The target is a GatB/YqeY domain-containing protein from Agathobacter rectalis.

Target sequence: MEKKIRTLIKDSMINKDKVALTTYKSVLENAQKLAKDKKEDVNDSYIITSIKKEIKQLEDLLSYCKDGTDKYAETKRKIDIATSLLPQMTSEDEILDYLTSNKVEKDMGLCMRVLKVKFKDTLDGKMASQVVKKYINS

Starting binder: SLEKELDDIIYELELISLPLEFGREFYVEQRKKGNIDEETFKMIVEQLEEVKERAIELKEKVKKFEIKYIKYKAKINQ

Folding the sequences together gives this model.
């Protein structure tokens, strides 16, 4: 993921795409800070964390922007750009199929640990929790 | 508008902080070719890193101010 984002930064600079440039740099720089704070190299986990954080901050800002303004459109585009960087997330069906196929014990903690080991960074914790609740109660 | 001026400042700081991201590869190649020695390479990279760090710090301050300004405008237009 890091190499892809560095290429996108370079392309954004060449094309003079200010909105894209700022968005990609924010993602990369926050990921670099997270990794540096733990004395580690940047990896995909830090990048995914940074993307999610960026989207959350932009969505908060968007709620203060009046619809139809340039700032609203710009902020919405930043959200779309950051969202496009996210890997394909694990679907509810994939989670349910994995739990069912492996006959995972109907315990919340065990199911969540098993799913985190299998799916890692593509697992949405909120969606996974909801699917596990359905699985346990089935 | 003030938001546009702030966004322009942020963009200038994006350009100032880029040399390490893309310039490092050029100087790696120059070192490999023997055009610059190891001490010169290290000094160049250190200076680029310092410029990058200072530009990022200033950019973050400007971004925080812009967010406060946008939220303030939304509040007074209630």
């Amino acid at each position: 993921m890091e190499k892809k984002i560095r290429t996108l930064i370079k392309d954004s600079m060449i094309n003079k795409d200010k909105v894209a440039l700022t968005t990609y740099k924010s993602v990369l720089e926050n990921a670099q800070k997270l990794a540096k704070d733990k004395k580690e190299d940047v990896n995909d986990s830090y990048i995914i964390t940074s993307i999610k954080k960026e989207i959350k901050q932009l969505e908060d800002l968007l709620s203060y922007c009046k619809d139809g303004t340039d700032k609203y459109a710009e902020t919405k585009r930043k959200i779309d750009i950051a969202t496009s960087l996210l890997p394909q997330m694990t679907s509810e069906d994939e989670i349910l199929d994995y739990l069912t196929s492996n006959k995972v014990e109907k315990d919340m903690g065990l199911c969540m640990r098993v799913l985190k080991v299998k799916f890692k960074d593509t697992l949405d914790g909120k969606m996974a929790s909801q699917v596990v609740k359905k699985y346990i109660n089935s | 508008s003030l938001e546009k001026e702030l966004d322009d400042i942020i963009y200038e700081l994006e350009l100032i902080s880029l040399p390490l991201e893309f310039g490092r590869e050029f100087y790696v190649e120059q070192r490999k070719k023997g055009n610059i020695d190891e001490e010169t390479f290290k000094m160049i990279v250190e200076q680029l890193e310092e410029v990058k760090e200072r530009a990022i710090e200033l950019k973050e301050k400007v971004k925080k101010f812009e967010i406060k300004y946008i939220k303030y405008k939304a509040k007074i237009n209630q």

All structures and binding outcomes described here were computed rather than measured.

## Mutant 1

With E3L, D8A, K63F and K71R in the binder, binding was predicted to weaken. R71 preserved the lysine's salt bridge to target D60 and its packing against target Y64. However, A8 gave up a salt bridge to target K18, F63 lost a hydrogen bond to target S26, and L3 only grazed target K71. The lost polar contacts may explain the decline, so the starting binder remained the best design so far.

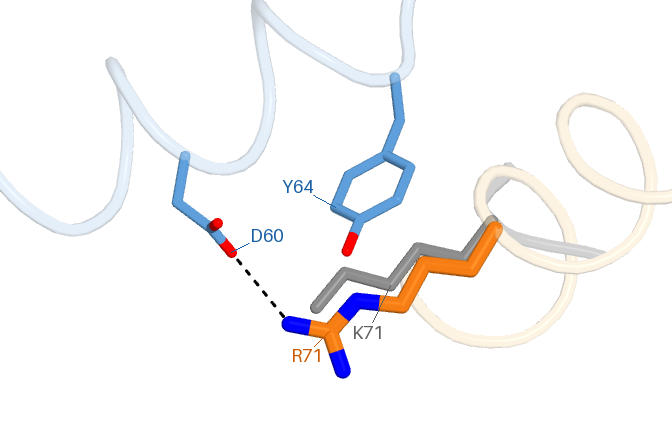
K71R near target D60 and Y64, with the old side chain in gray, the new one in orange and target residues in blue. Throughout, dashed lines are the polar contacts of just the one model drawn; the text counts only contacts that most of the models share.

## Mutant 2

The binder with D8A, F22M, I67M and K71H was expected to bind far less avidly than the best design so far. F22 had rested against target R6, I9 and K10, whereas the flexible methionine found no lasting contact. H71 still lay against target Y64 but lost the salt bridge to target D60, and A8 lost the one to target K18. M67 kept its packing on target L61. The damage was probably shared among several positions.

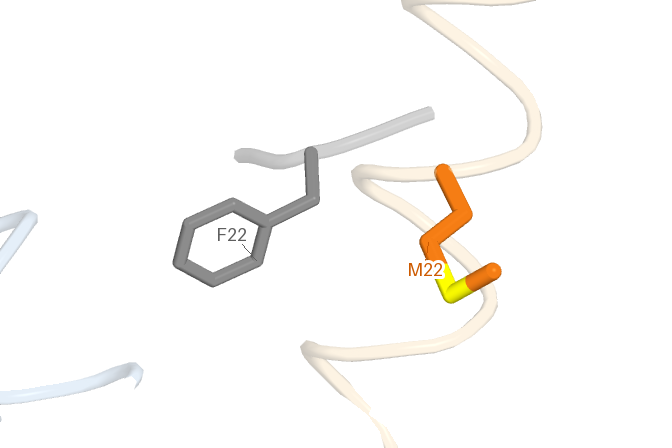
F22M, with the earlier binder laid onto the mutant's pose.

## Mutant 3

Combining D7F, Y11P, E21Q and K59R gave a much weaker predicted hit, with no reliable placement on the target. The replacements removed the acids that had paired with target K71 and R6, along with the tyrosine that had covered target K18 and L21. Proline also lacks the backbone hydrogen a helix needs, so P11 may have distorted the binder's first helix.

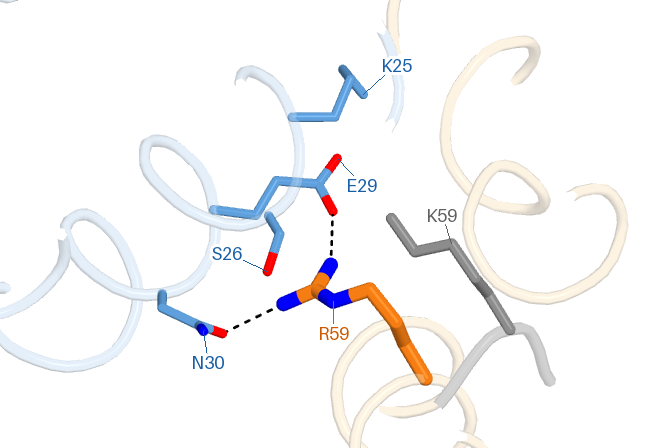
K59R with target K25, S26, E29 and N30.

## Mutant 4

With Y11F, E66N and I67M, predicted binding fell sharply, and the way the proteins met became uncertain. Y11F removed only a hydroxyl from the ring beside target K18 and L21. E66N took away the charge that had paired with target K71, and I67M put a flexible chain where a branched one had met target L61. These modest changes offered no obvious single cause for so large a loss.

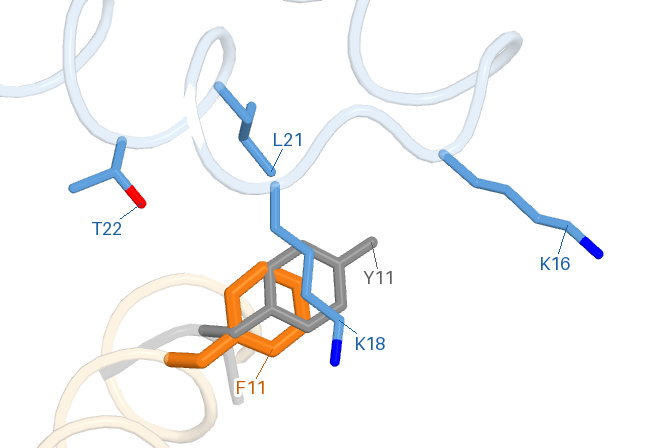
Y11F with target K16, K18, L21 and T22.

## Mutant 5

The binder carrying K4A, Y11R, E14K and I70L was expected to bind much less avidly, and it could not be placed with confidence. Y11 had packed on target K18 and L21, and E14 had formed a salt bridge with target K25. Putting positive charges at both positions probably caused repulsion from these lysines, outweighing any benefit of removing binder K4 from beside target K18.

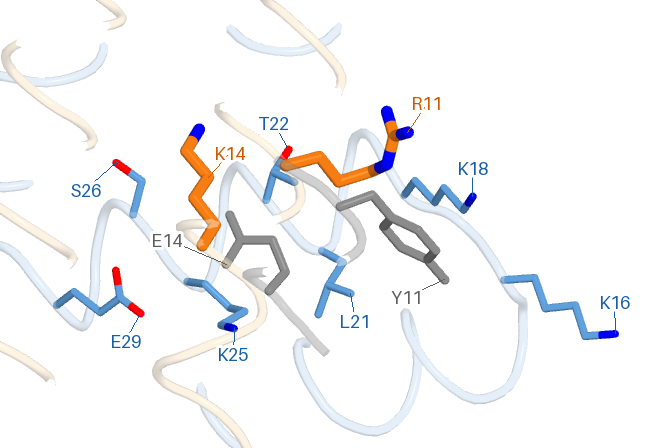
E14K and Y11R with target K16, K18, L21, T22, K25, S26 and E29.

## Mutant 6

D7F alone made a weaker predicted hit than the best design so far. D7 had formed a salt bridge with target K71, although it also sat near the like charge of target E74. The phenylalanine packed against target K18, V19 and E74 instead, which apparently did not repay the lost charge pair. This complex could still be modelled, suggesting that mutant 3 had suffered from more than D7F.

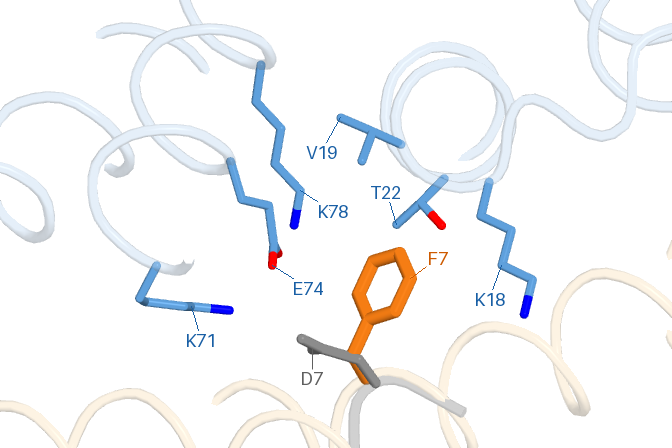
D7F with target K18, V19, T22, K71, E74 and K78.

## Mutant 7

With E21I, modelled binding weakened. The isoleucine reached target I9, a reasonable hydrophobic partner, but gave up the glutamate's salt bridge to target R6. Farther along the helix, binder L18 lost its packing on target K25, and binder E14 its packing on target T22. Position 21 appeared better served by an acid facing the arginine.

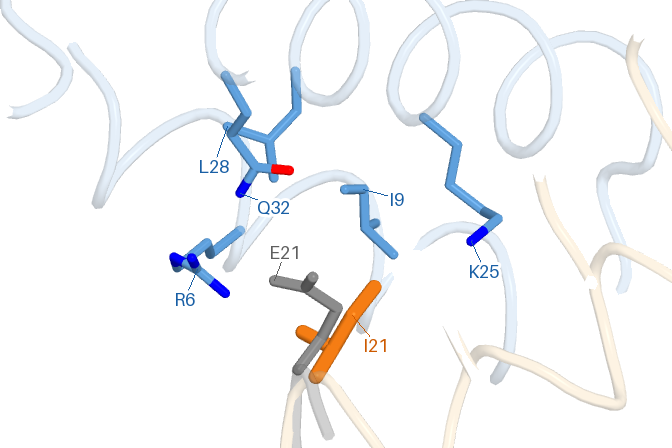
E21I with target R6, I9, K25, L28 and Q32.

## Mutant 8

The binder with E3N, E14L, E53K and A74S was expected to bind less avidly than the best design so far. L14 retained the packing on target L21, T22 and K25 but could not form a salt bridge. E53K replaced the acid paired with target K36 by a lysine that found no stable partner. N3 lost touch with target K71, while S74 stayed against target Y64. Once again, fewer acids facing the target's lysines was a plausible cause.

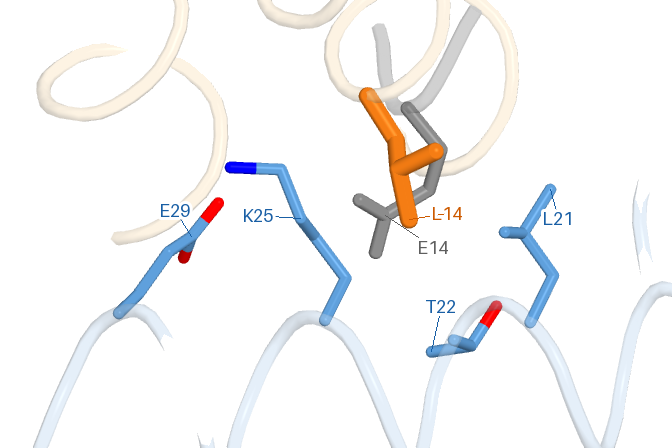
E14L with target L21, T22, K25 and E29.

## Mutant 9

K4Q, F22Q and E66W together produced a far weaker predicted hit, without a dependable binding arrangement. Q22 put a polar amide where an aromatic ring had covered target R6, I9 and K10. W66 put a bulky, neutral ring in place of the acid paired with target K71. Either could have mattered more than removing the repulsion between binder K4 and target K18.

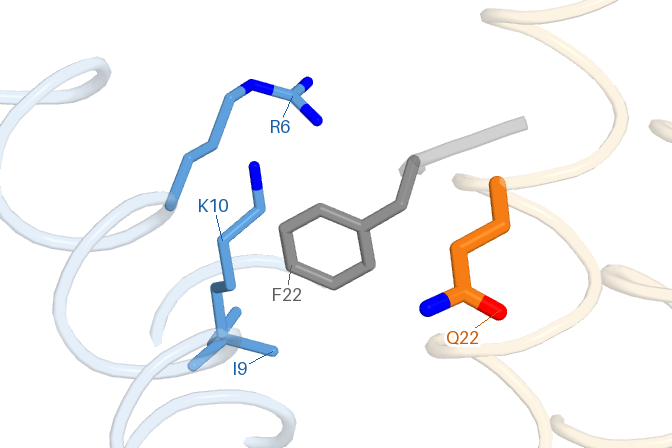
F22Q with target R6, I9 and K10, with the mutant laid onto the earlier design's pose.

## Mutant 10

With E14K alone, predicted binding dropped steeply, and no trustworthy complex emerged. E14 had sat against target L21, T22 and K25, attracted by K25 but close to the like charge of target E29. A lysine might have paired with that glutamate, but the result suggested that repulsion from target K25 dominated. This replacement could by itself have accounted for the outcome of mutant 5.

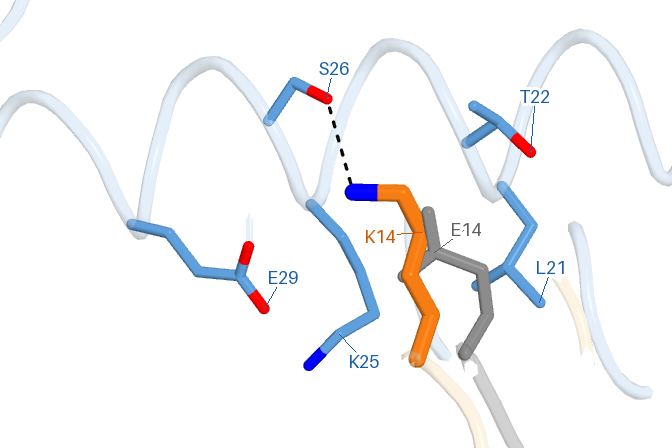
E14K with target L21, T22, K25, S26 and E29.

## Mutant 11

The binder with L18A, K52Y and E53D was expected to bind more avidly, and it became the best design so far. A18 kept the leucine's contact with target M13 but not with target K25. Y52 only brushed target E29 and Q32, where the lysine had hydrogen-bonded to Q32, and D53 did not hold the salt bridge to target K36.

The new contacts appeared elsewhere: binder E21 hydrogen-bonded to target Q32, and binder E25 paired with target R6. The smaller residue at position 18 may have let the helix settle differently, though its effect was not isolated.

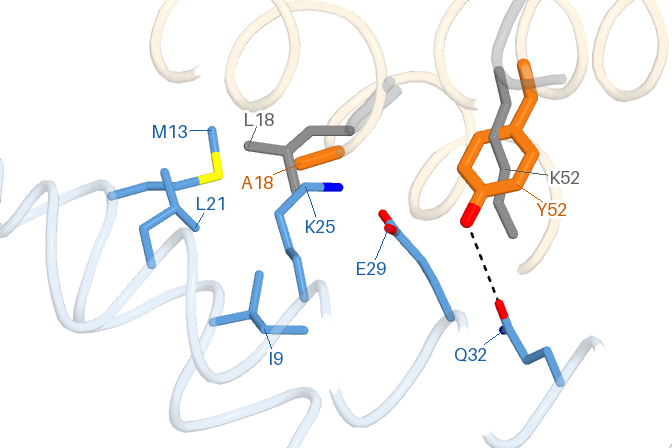
L18A and K52Y with target I9, M13, L21, K25, E29 and Q32.

## Mutant 12

Adding E14D, E25Q, I56V and E60N gave a stronger predicted hit, and these replacements were carried forward too. D14 lost the salt bridge to target K25 but packed on target L21, T22 and K25. Q25 rested against target R6 rather than pairing with its charge. V56 sat more firmly on target E29 than the isoleucine had, and N60 removed a negative charge from beside that same glutamate.

Binder L15 also gained contact with target M13, while binder R24 came near the like charge of target R6. Closer fit and reduced repulsion around target E29 may together have outweighed the lost salt bridges.

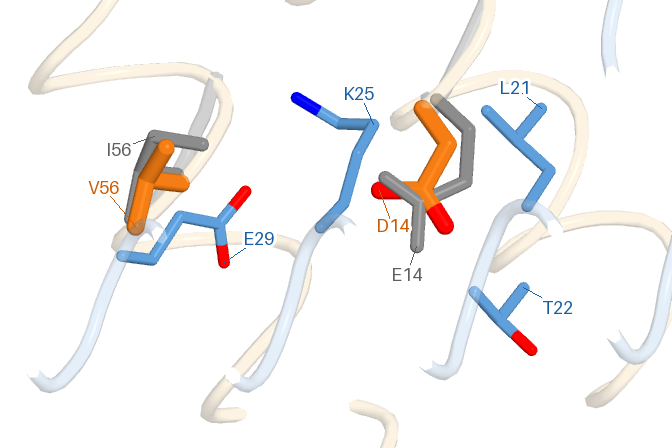
E14D and I56V with target L21, T22, K25 and E29.

## Mutant 13

With E21D, predicted binding improved, making this the best design so far. Aspartate is shorter than glutamate by a methylene group. It no longer packed on target R6, yet it kept the salt bridge to that residue and the hydrogen bond to target Q32. Meanwhile, binder F22 regained packing on target R6, and binder Y52 settled against target Q32. Unlike E21I, this replacement preserved the charge, and its shorter reach seemed to let neighboring rings fit more closely.

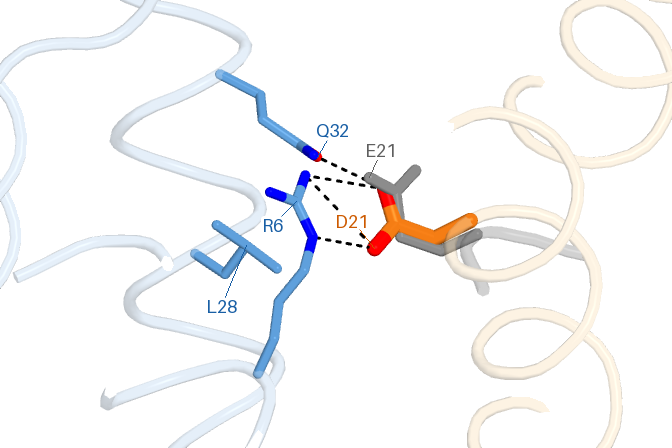
E21D with target R6, L28 and Q32.

## Mutant 14

The binder with R24V was expected to bind about as avidly as the best design so far, and the replacement was not kept. R24 had been close to the positive charge of target R6, while the valine made no persistent contact. Removing that apparent repulsion achieved little, perhaps because the flexible arginines could already avoid each other.

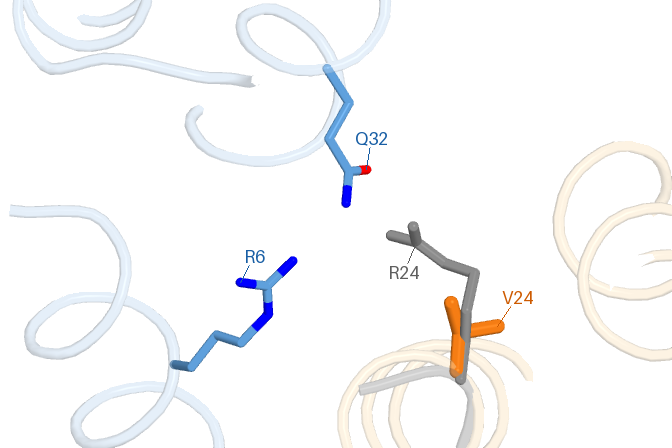
R24V with target R6 and Q32.

## Mutant 15

F22E, R24Q, D53P and V56A together made a weaker predicted hit. E22 formed salt bridges with target R6 and K10 but lost the ring's packing on target R6 and I9. P53 lost the salt bridge to target K36, which D53 made in the best design so far, and may have strained the second helix. A56 hardly reached target E29, and Q24 had no steady partner. The new charge pairs apparently could not offset these losses.

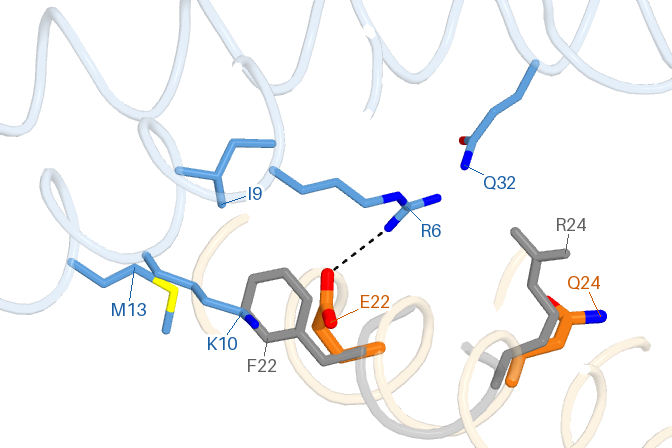
F22E and R24Q with target R6, I9, K10, M13 and Q32.

## Mutant 16

With A18I, K63L and A74V, binding was predicted to weaken. I18 added target I9 and L21 to the alanine's contacts with target M13 and K25, but binder D14 lost its packing on target L21 and T22. L63 gave up the hydrogen bond to target S26, while V74 stayed on target Y64. Extra bulk at position 18 may have displaced the helix, consistent with mutant 11, although the lost hydrogen bond could also have been responsible.

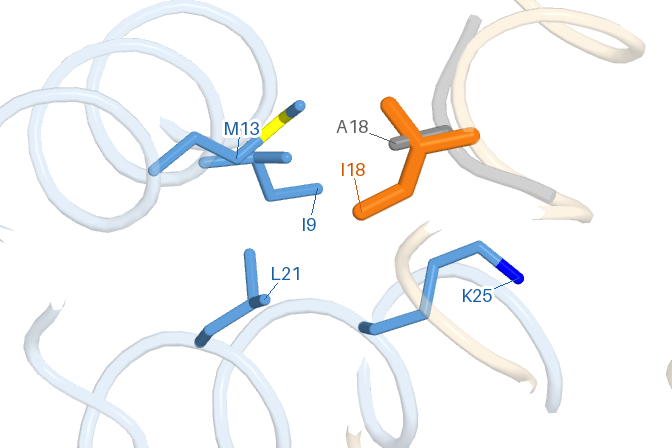
A18I with target I9, M13, L21 and K25.

## Mutant 17

The binder with E3K, D7L, D14E and K63A was expected to bind far less avidly than the best design so far. E14 restored the salt bridge to target K25. However, K3 lost contact with target K71, L7 lost the salt bridge to that lysine, and A63 could not hydrogen-bond to target S26. Stripping acids from around target K71 was a likely contributor, in line with the result for D7F alone.

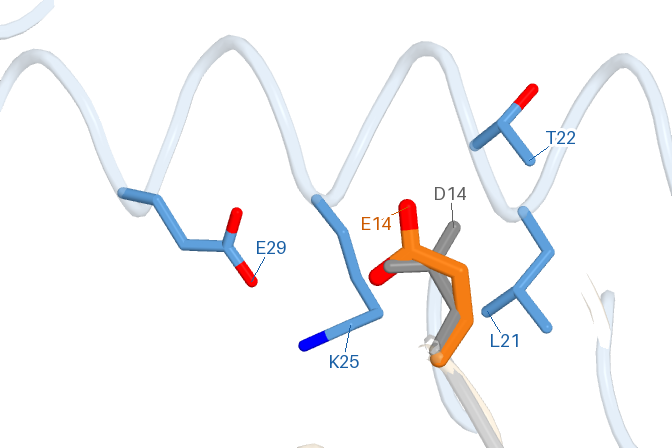
D14E with target L21, T22, K25 and E29.

## Mutant 18

I67L gave a predicted hit comparable to the best design so far and was not kept. The isoleucine had packed on target L61, which the leucine only skimmed. Binder E3 and F22 also lost packing on target K71 and R6, respectively, while binder K59 moved away from the like charge of target K25. These small shifts may have balanced out.

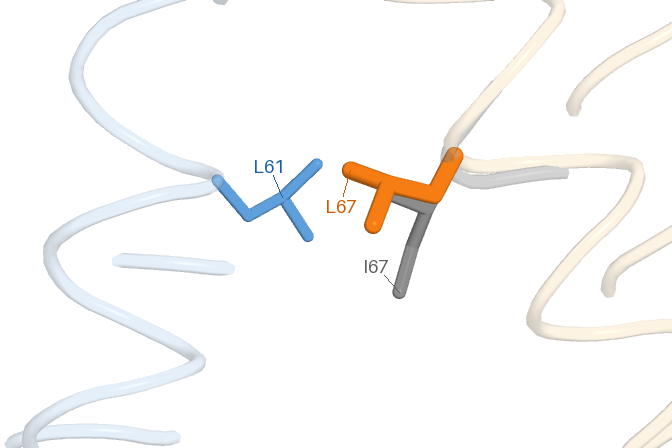
I67L with target L61.

## What the target wants from a binder

The best design overall was mutant 13, which carried E14D, L18A, E21D, E25Q, K52Y, E53D, I56V and E60N. It was predicted to bind far better than the starting binder, with a confidently modelled interface.

Final binder: SLEKELDDIIYELDLISAPLDFGRQFYVEQRKKGNIDEETFKMIVEQLEEVYDRAVELKNKVKKFEIKYIKYKAKINQ

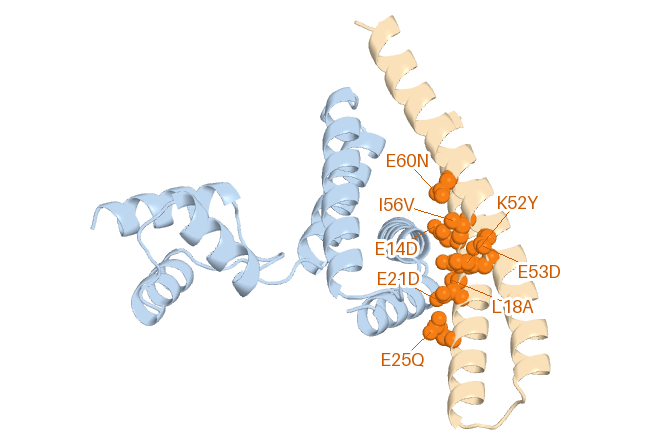
The final complex, with the target in pale blue, the binder in pale orange and the side chains that differ from the start as orange spheres.

The predictions favored acids facing the target's basic residues. Single replacements gave the clearest evidence: an acid at binder position 7 for target K71, a short acid at 21 for target R6 and Q32, and no lysine at 14 beside target K25. Binder D8, D53 and E66 also paired with target K18, K36 and K71, respectively. Elsewhere the binder supplied lysines, with K59 meeting target E29, K63 meeting target S26 and K71 meeting target D60.

For packing, the favored designs kept aromatic rings at binder position 11, against target K18 and L21, and at 22, against target R6, I9 and K10. Binder I67, I70 and A74 covered target L61 and Y64, with leucine tolerated at 67. The improved designs also had compact side chains at 14, 18 and 56, tyrosine at 52 and a neutral residue at 60. Most of these preferences came from grouped replacements and were less certain.

The predictions argued against trading the acids at binder positions 7 and 21 for hydrophobic residues, and against combinations that put proline in a helix or removed Y11, F22 or K63. Extra contacts did not reliably help. The best modelled fit came largely from shortening side chains while keeping complementary charges in place.